Designing a minibinder against a Flavobacterium sulfur relay protein

The target, a DsrE/DsrF/TusD sulfur relay family protein from Flavobacterium, or possibly one domain of it: MKILIILNDAPYANEKSYNGLRTGIQLLNQVKDIQISYFLFSDSIGSIIQNQKPSATKYNAGELIEELISKGASIKICKSCMEARGNINKIEGVEISNMAEYSNLIINADKIITF

The starting binder, 94 residues long: GLAEAIEKLVKNGGSEKDIRELMKEVEKAGLSPKEAFKVHQQVVRELQQKINSDKISEKQRKKIYKGMRYLWKKFKDYMKRKRKNDKYYDYDNN

In silico complex, binder last:
């Protein structure tokens, strides 16, 4: 089963990205034969910045991203969204992507979840 | 070689010893960061198939997950070193 999870919101300002990240982790831990792909738009690319050290929250979005990668999830970010926000030092294993790849992820997904 | 190291690692469920041997083969092959990441993805997919087997114990499952974390740390360290040694610019596009 192929699941596409779309993130739109910055981490730490609300919990939408946190919930999206922990959903993928739970699915990988609980469900057999699952493939998780993430596509990050807009301010959600804040989750894939290197060396995050949030002081005011009980979670670290960067650590959740690394956990997902270690378990085989695909993490792709929107190229134009990244360029609009400057040169970002992204977490190793996060892939810069585009609308064509996003469209293919949509077509091939069995389920699509947006946060 | 590289293929043999992958096969042994997956067979044994991702032991630290087998992961270190795989990383020696990755280094010997001189893989680019992109090529190394593809190898990581292949190994994790094969280990995930083993986790999804109905014949694996919970203890073995936990060991494989621990191995996956160690594997990612080793691949991440390798890819970071290769980028540092091979590039003029620090655009950090990975």
């Amino acid at each position: 089963m192929k699941i596409l999870i779309i993130l739109n919101d910055a981490p730490y300002a609300n919990e939408k990205s946190y919930n999206g990240l922990r959903t993928g982790i739970q699915l990988l831990n609980q469900v057999k034969d699952i493939q998780i792909s993430y596509f990050l738009f807009s301010d959600s690319i804040g989750s894939i910045i290197q060396n995050q050290k949030p002081s005011a929250t009980k979670y670290n979005a960067g650590e959740l991203i690394e956990e997902l990668i270690s378990k085989g999830a695909s993490i792709k970010i929107c190229k134009s969204c990244m360029e609009a926000r400057g040169n970002i030092n992204k977490i190793e294993g996060v892939e810069i992507s585009n609308m064509a790849e996003y469209s293919n992820l949509i077509i091939n997904a069995d389920k699509i979840i947006t946060f | 070689g590289l293929a043999e190291a992958i096969e042994k690692l997956v067979k044994n469920g991702g032991s630290e010893k087998d992961i270190r041997e795989l990383m020696k083969e990755v280094e010997k092959a001189g893989l680019s960061p992109k090529e190394a990441f593809k190898v990581h993805q292949q190994v994790v997919r094969e280990l995930q198939q083993k986790i999804n087997s109905d014949k694996i114990s919970e203890k073995q499952r936990k060991k494989i997950y621990k191995g996956m974390r160690y594997l990612w740390k080793k691949f991440k360290d390798y890819m970071k070193r290769k980028r540092k040694n091979d590039k003029y610019y620090d655009y950090d596009n990975n």

The site centres on a target helix carrying Glu66, Glu67, Ile69, Ser70 and Lys71, with one nearby loop bearing Lys32 and another bearing Glu92 and Gly93. The binder meets this largely polar surface mainly with its third and fourth helices.

All structures and changes in binding here are computed by a model, and none is measured. Each candidate is made from the baseline, the best design so far, and compared with it. Its substitutions carry forward only if it ranks higher.

1. What happens on changing binder tyrosine 65 to glutamate, in the fourth helix? Result: predicted binding is about the same. The ring lies against target Lys71, and the glutamate forms a salt bridge with that lysine instead. Binder Gln41 also gains hydrogen bonds to the backbone of target Gly72 and Ala73. The new polar contacts may simply offset the lost ring packing.

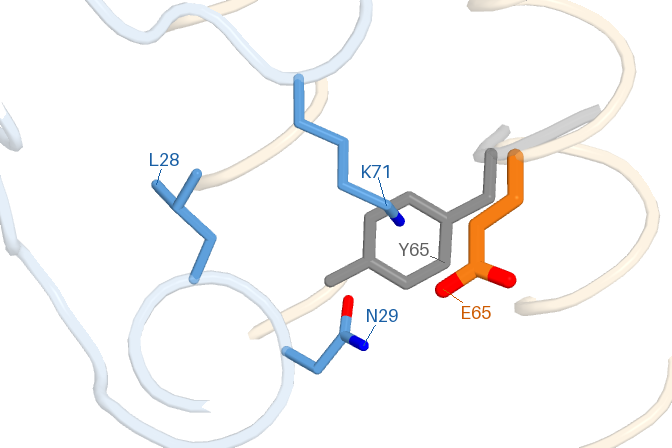
Binder tyrosine 65 to glutamate, with the old side chain in gray, the new one in orange, and target Leu28, Asn29 and Lys71 in blue. The close-ups each come from a single predicted structure, whose polar contacts are dashed; the text counts only contacts that most of the models share.

2. How does the third helix respond to changing binder phenylalanine 37 to proline? Result: the candidate ranks lower. Phe37 rests on target Ile69, Gly93 and Glu95, whereas proline finds no lasting contact. Losing that packing is a likely cause, and proline's tendency to disturb helices may add to it.

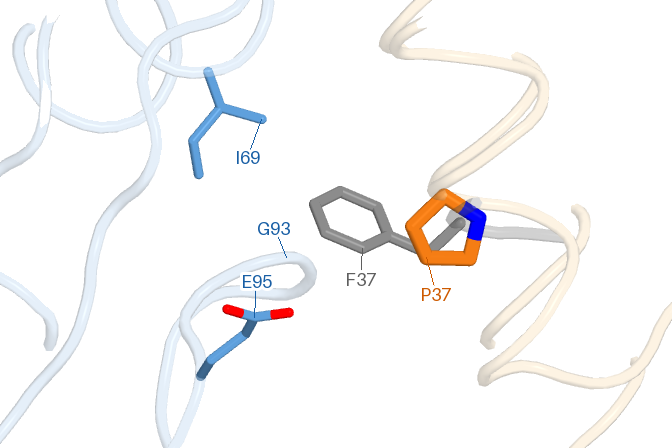
Binder phenylalanine 37 to proline, with target Ile69, Gly93 and Glu95.

3. What follows from changing binder valine 44 to arginine, farther along that helix? Result: predicted binding is far weaker. Valine sits against target Lys71, but with arginine the binder cannot be placed reliably. A long, positive side chain plausibly both crowds this spot and repels the lysine.

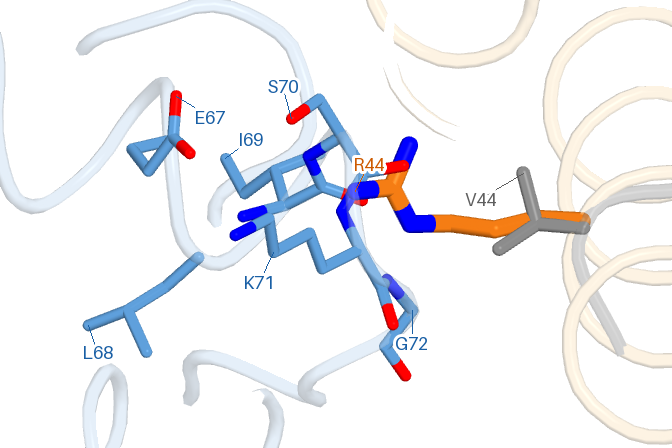
Binder valine 44 to arginine, laid onto the earlier pose, with target Glu67 through Gly72.

4. How does changing binder arginine 69 to lysine, in the fourth helix, turn out? Result: the rank is essentially unchanged. Arginine forms a salt bridge with target Glu67, while lysine keeps the charge without a steady partner. That particular bridge appears dispensable in this baseline.

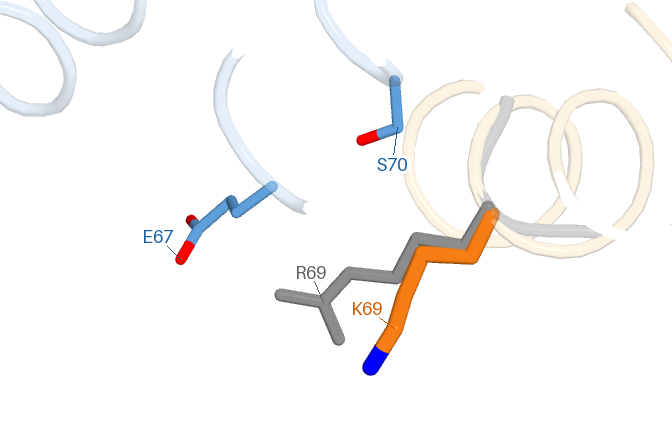
Binder arginine 69 to lysine, with target Glu67 and Ser70.

5. What about changing binder asparagine 93 to valine, in the loop ending the chain? Result: predicted binding holds level. Asparagine only grazes target Lys90 and Ile96, and valine makes no persistent contact, so there seems to be little at stake here.

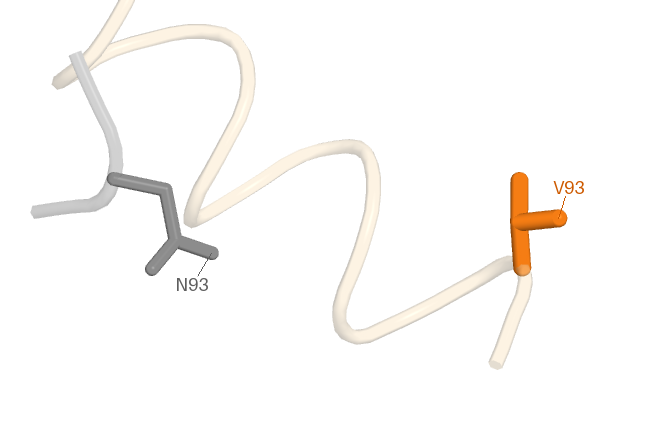
Binder asparagine 93 to valine, with the old binder laid onto the new pose and no target residue near enough to draw.

6. What is the effect of changing binder phenylalanine 37 to isoleucine? Result: predicted binding is weaker. Isoleucine keeps contact with target Gly93 but gives up Ile69 and Glu95. Elsewhere, binder His40 meets target Ser70, binder Arg45 meets target Gln35, and binder Arg83 nears the similarly charged target Lys90. Hydrophobic character alone seems insufficient at position 37 without the ring's reach.

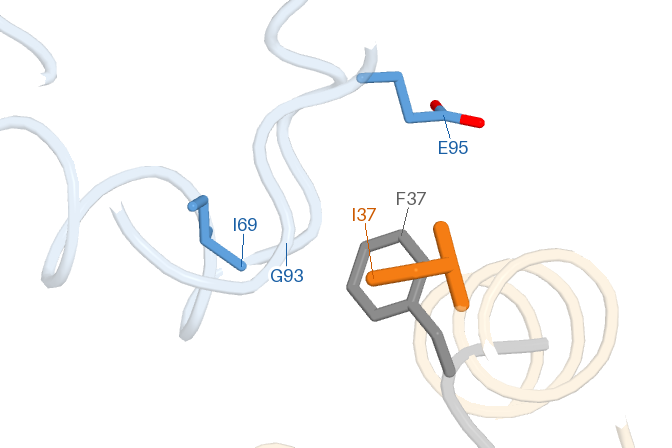
Binder phenylalanine 37 to isoleucine, with target Ile69, Gly93 and Glu95.

7. What comes of pairing binder arginine 45 to glutamine, in the third helix, with methionine 79 to phenylalanine, in the fourth? Result: the pair ranks lower. Position 45 loses a faint contact with target Gln35, while position 79 still leans on target Glu92. Binder Trp72 loses its hydrogen bond to target Glu66 and its contact with Gly93, and binder Lys76 no longer lies against target Glu92. This candidate alone cannot tell the substitutions apart.

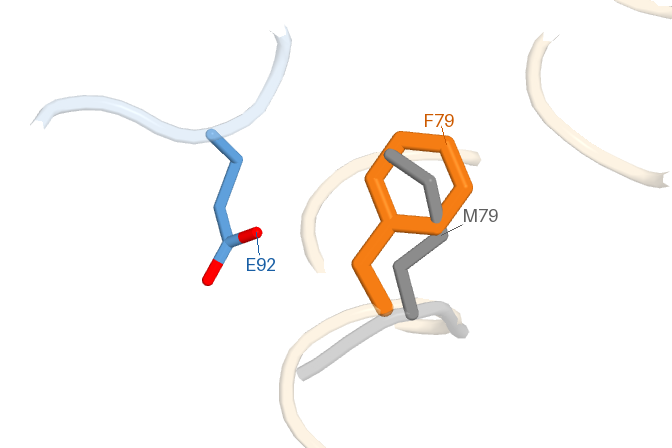
Binder methionine 79 to phenylalanine, with target Glu92.

8. How does the binder fare on changing aspartate 54 to serine, in the loop between its third and fourth helices? Result: it ranks about level with the baseline. The salt bridge to target Lys32 disappears, while binder Tyr65 gains a hydrogen bond to the backbone of target Leu28. The gain may compensate, or the bridge may be worth little, as is common for charge pairs exposed to water.

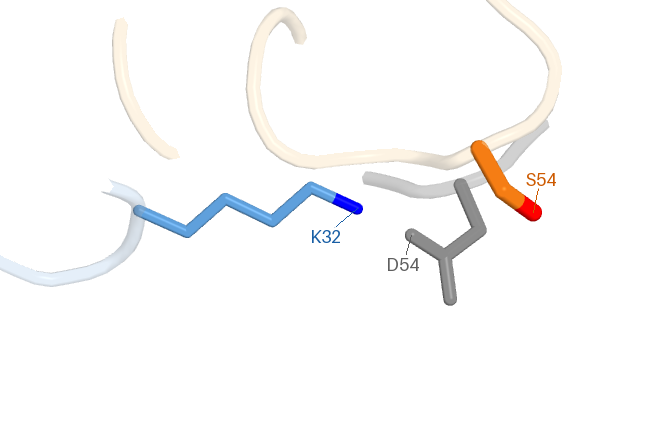
Binder aspartate 54 to serine, with target Lys32.

9. What does binder methionine 79 to phenylalanine do alone? Result: predicted binding is weaker, so this substitution suffices for a drop like that of candidate 7. Either side chain contacts target Glu92, but binder Trp72 again loses its hydrogen bond to target Glu66. A rigid ring may unsettle neighbours that flexible methionine accommodates.

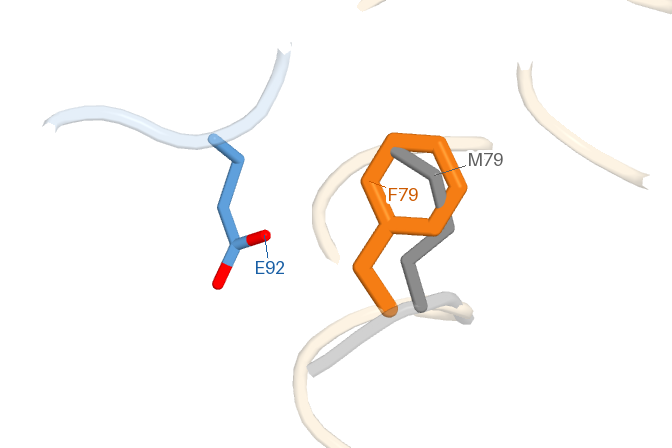
Binder methionine 79 to phenylalanine, beside target Glu92.

10. What happens on changing binder tryptophan 72 to tyrosine, in the fourth helix? Result: the candidate ranks higher and becomes the baseline. Tryptophan hydrogen bonds to target Glu66 and covers Ile69, Ser70, Glu92 and Gly93. Tyrosine lies against target Glu66, Ile69, Ser70 and Glu92, and its hydrogen bond goes to the Glu92 backbone. Binder Asn94 also gains contact with target Glu95 and a hydrogen bond to the Ile96 backbone, although binder Arg83 approaches the positive target Lys90. The smaller ring may fit better between the target's helix and loop, with the backbone offering a steadier partner than a mobile side chain.

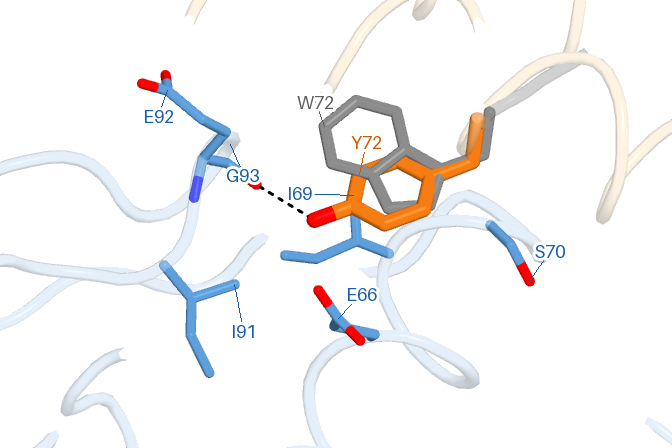
Binder tryptophan 72 to tyrosine, with target Glu66, Ile69, Ser70, Ile91, Glu92 and Gly93.

11. With binder Tyr72 in place, how does arginine 69 to lysine perform? Result: predicted binding again stays about the same. Arginine bridges to target Glu67 but also sits near the positive target Lys71, whereas lysine merely brushes target Ser70. Losing an attraction and a repulsion together may leave little net change.

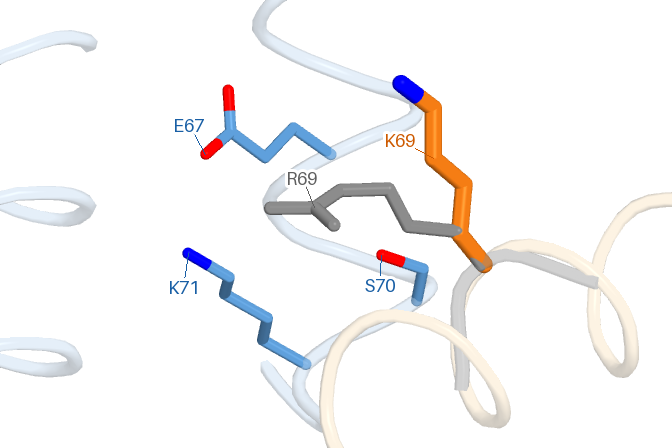
Binder arginine 69 to lysine, with target Glu67, Ser70 and Lys71.

12. Where does changing binder phenylalanine 37 to serine lead? Result: this candidate ranks lower. The ring's packing against target Ile69 and Gly93 dwindles to a glancing contact with Gly93. Binder Arg69 loses its salt bridge and binder Asn94 its contacts, although binder Val44 reaches target Gly72 and binder Tyr72 hydrogen bonds to target Glu66. Proline, isoleucine and serine all lose the ring's contact with target Ile69, which suggests a shared cause.

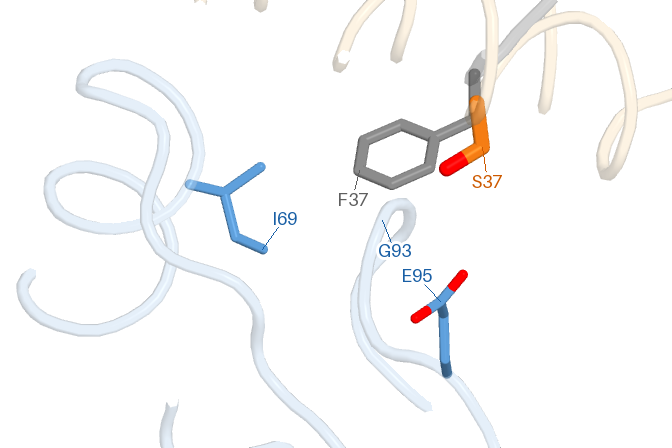
Binder phenylalanine 37 to serine, with target Ile69, Gly93 and Glu95.

13. What if binder serine 53 to asparagine, in a loop, accompanies tyrosine 72 to valine? Result: the candidate ranks far lower, and no dependable bound arrangement emerges. In the baseline, Ser53 hardly reaches target Lys32, while Tyr72 spans the target's helix and Glu92 loop. Valine has neither the ring nor the hydroxyl for that role, which could explain the fall, but neither substitution is tested alone.

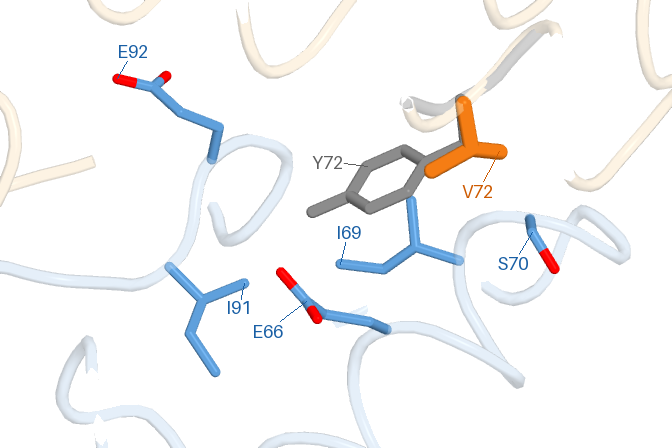
Binder tyrosine 72 to valine, laid onto the earlier pose, with target Glu66, Ile69, Ser70, Ile91 and Glu92.

14. How does binder serine 53 to threonine combine with lysine 59 to alanine, in the fourth helix? Result: there is no appreciable change in predicted binding. Position 53 loses its marginal contact with target Lys32, and position 59 has no regular target partner before or after. Both appear peripheral.

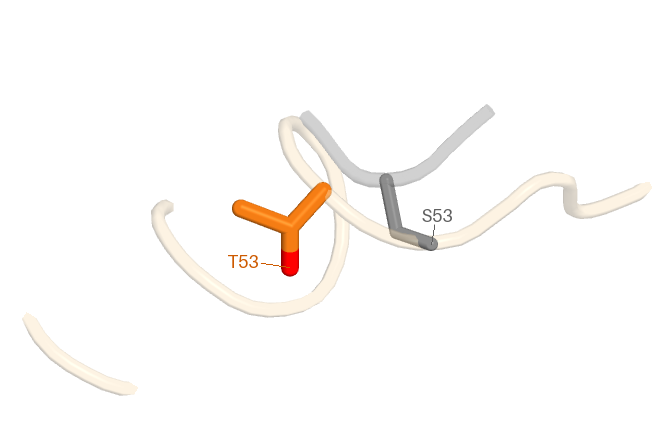
Binder serine 53 to threonine, with no target residue near enough to draw.

15. What comes of binder glutamine 48 to arginine, in the third helix, together with lysine 76 to arginine, in the fourth? Result: predicted binding is stronger, and both substitutions join the baseline. Arg48 keeps glutamine's hydrogen bond to the backbone of target Lys71, and adds packing and a backbone hydrogen bond at target Leu28. Arg76, like the lysine, bridges to target Glu66 and rests on Glu92. Binder Asn94 loses its contacts. Arginine's long reach and hydrogen bond donors suit backbone carbonyls, so position 48 offers a plausible explanation, but the credit belongs to the pair.

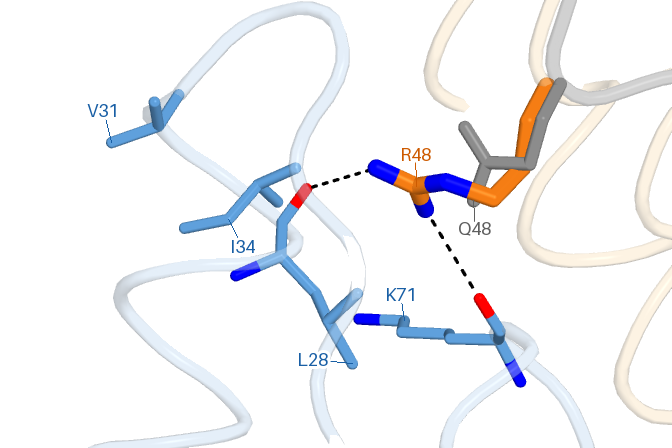
Binder glutamine 48 to arginine, with target Leu28, Val31, Ile34 and Lys71.

16. What is the effect of changing binder arginine 69 to asparagine? Result: predicted binding is much weaker. The packing and salt bridge with target Glu67 give way to a hydrogen bond with target Lys71. The lost bridge is an incomplete explanation, since lysine gives it up without penalty in earlier baselines. Length or positive charge may matter, as may asparagine's poorer fit to helices, but the contacts do not settle it.

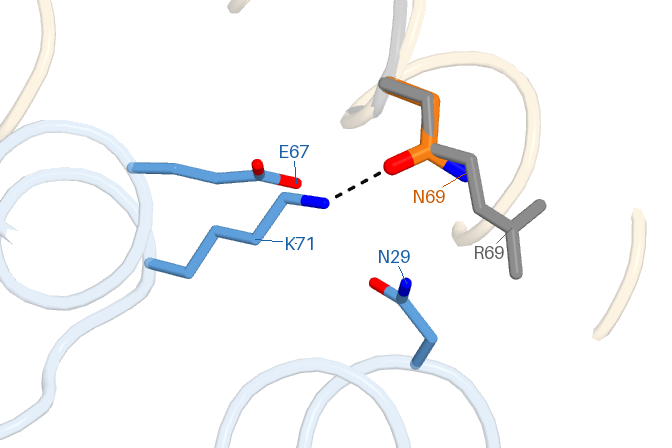
Binder arginine 69 to asparagine, with the old binder laid onto the new pose, beside target Asn29, Glu67 and Lys71.

17. How does changing binder tyrosine 65 to tryptophan turn out? Result: candidate and baseline rank about equally. Tryptophan stays against target Lys71 but loses tyrosine's contact with target Asn29 and its hydrogen bond to the Leu28 backbone. Binder Arg48 also loses its bond to that backbone, while binder Met68 settles against target Lys71. Extra packing around the lysine may balance the losses.

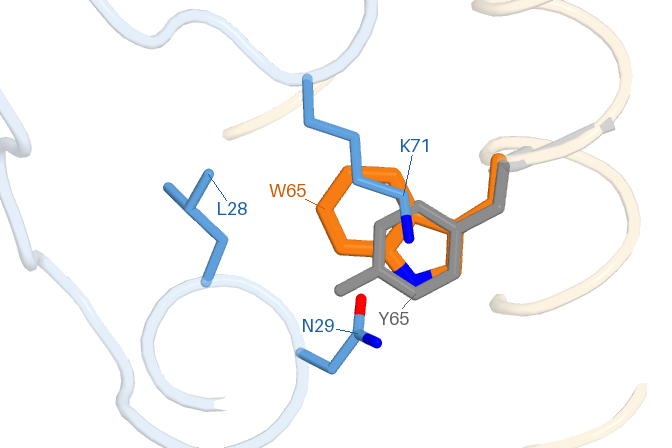
Binder tyrosine 65 to tryptophan, with target Leu28, Asn29 and Lys71.

18. What follows from binder valine 44 to aspartate plus, in the fourth helix, arginine 83 to tyrosine? Result: the pair ranks far lower, with no trustworthy placement on the target. In the baseline, Val44 touches target Lys71 and Arg83 forms a salt bridge with target Glu92. Aspartate could be costly to shield from water even beside a lysine, and tyrosine cannot keep the bridge. Either or both may be responsible.

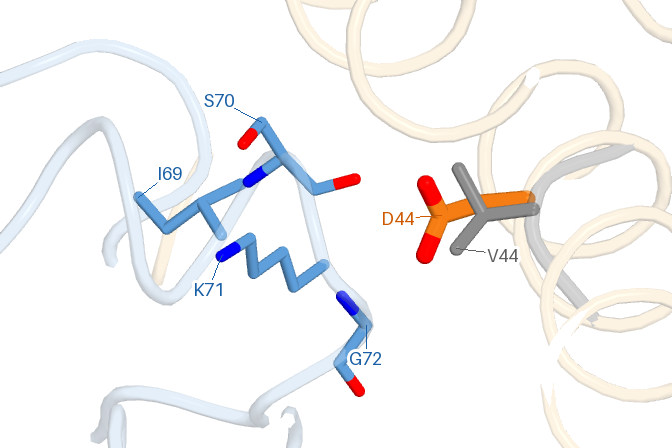
Binder valine 44 to aspartate, laid onto the earlier pose, with target Ile69, Ser70, Lys71 and Gly72.

19. What happens when binder arginine 48 to glutamine accompanies arginine 83 to tyrosine? Result: predicted binding is far weaker. Gln48 keeps the hydrogen bond to the backbone of target Lys71 but lets go of Leu28. Tyr83 escapes the like charge of target Lys90 but loses the packing and salt bridge with Glu92. Binder Asp54 also loses its bridge to target Lys32, while binder Tyr91 meets target Lys90. Loosening both ends of the interface may explain the drop, though each substitution's share is unknown.

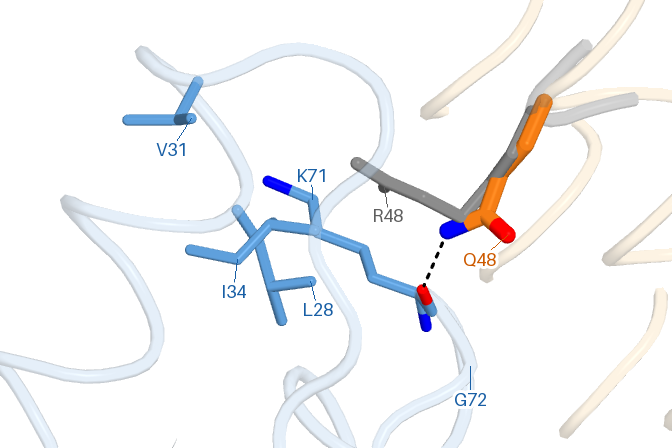
Binder arginine 48 to glutamine, with target Leu28, Val31, Ile34, Lys71 and Gly72.

The best design overall is candidate 15, which carries tryptophan 72 to tyrosine, glutamine 48 to arginine and lysine 76 to arginine. It ranks far higher than the start, and its interface is predicted with confidence.

Its sequence: GLAEAIEKLVKNGGSEKDIRELMKEVEKAGLSPKEAFKVHQQVVRELRQKINSDKISEKQRKKIYKGMRYLYKKFRDYMKRKRKNDKYYDYDNN

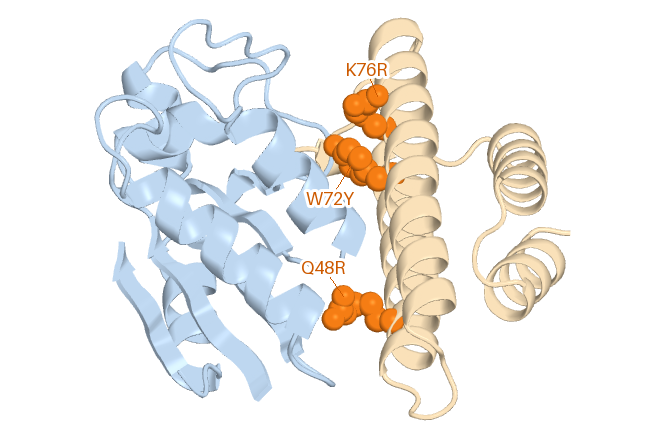
The whole final complex, with the target in pale blue, the binder in pale orange, and side chains that differ from the start as orange spheres.

Against this target, the predictions favor aromatic rings over target Ile69: binder Phe37, and binder Tyr72, which also hydrogen bonds to the backbone of target Glu92. Beside target Lys71 they favor the small, nonpolar binder Val44. Binder Arg48, whose benefit is seen only together with Arg76, links the backbones of target Leu28 and Lys71.

Along the binder's fourth helix, they favor long, positive side chains facing target Glu66, Glu67 and Glu92: arginine or lysine at 69, and arginine at 76 and 83, although the evidence for these last two comes from paired substitutions. Flexible methionine suits binder position 79, while positions 53, 54, 59, 65 and 93 tolerate the changes tried.

In the binder, the predictions disfavor losing the ring at 37, arginine at 44, asparagine at 69 and phenylalanine at 79. Aspartate at 44, valine at 72 and tyrosine at 83 also merit caution, since each appears only in pairs that rank far lower.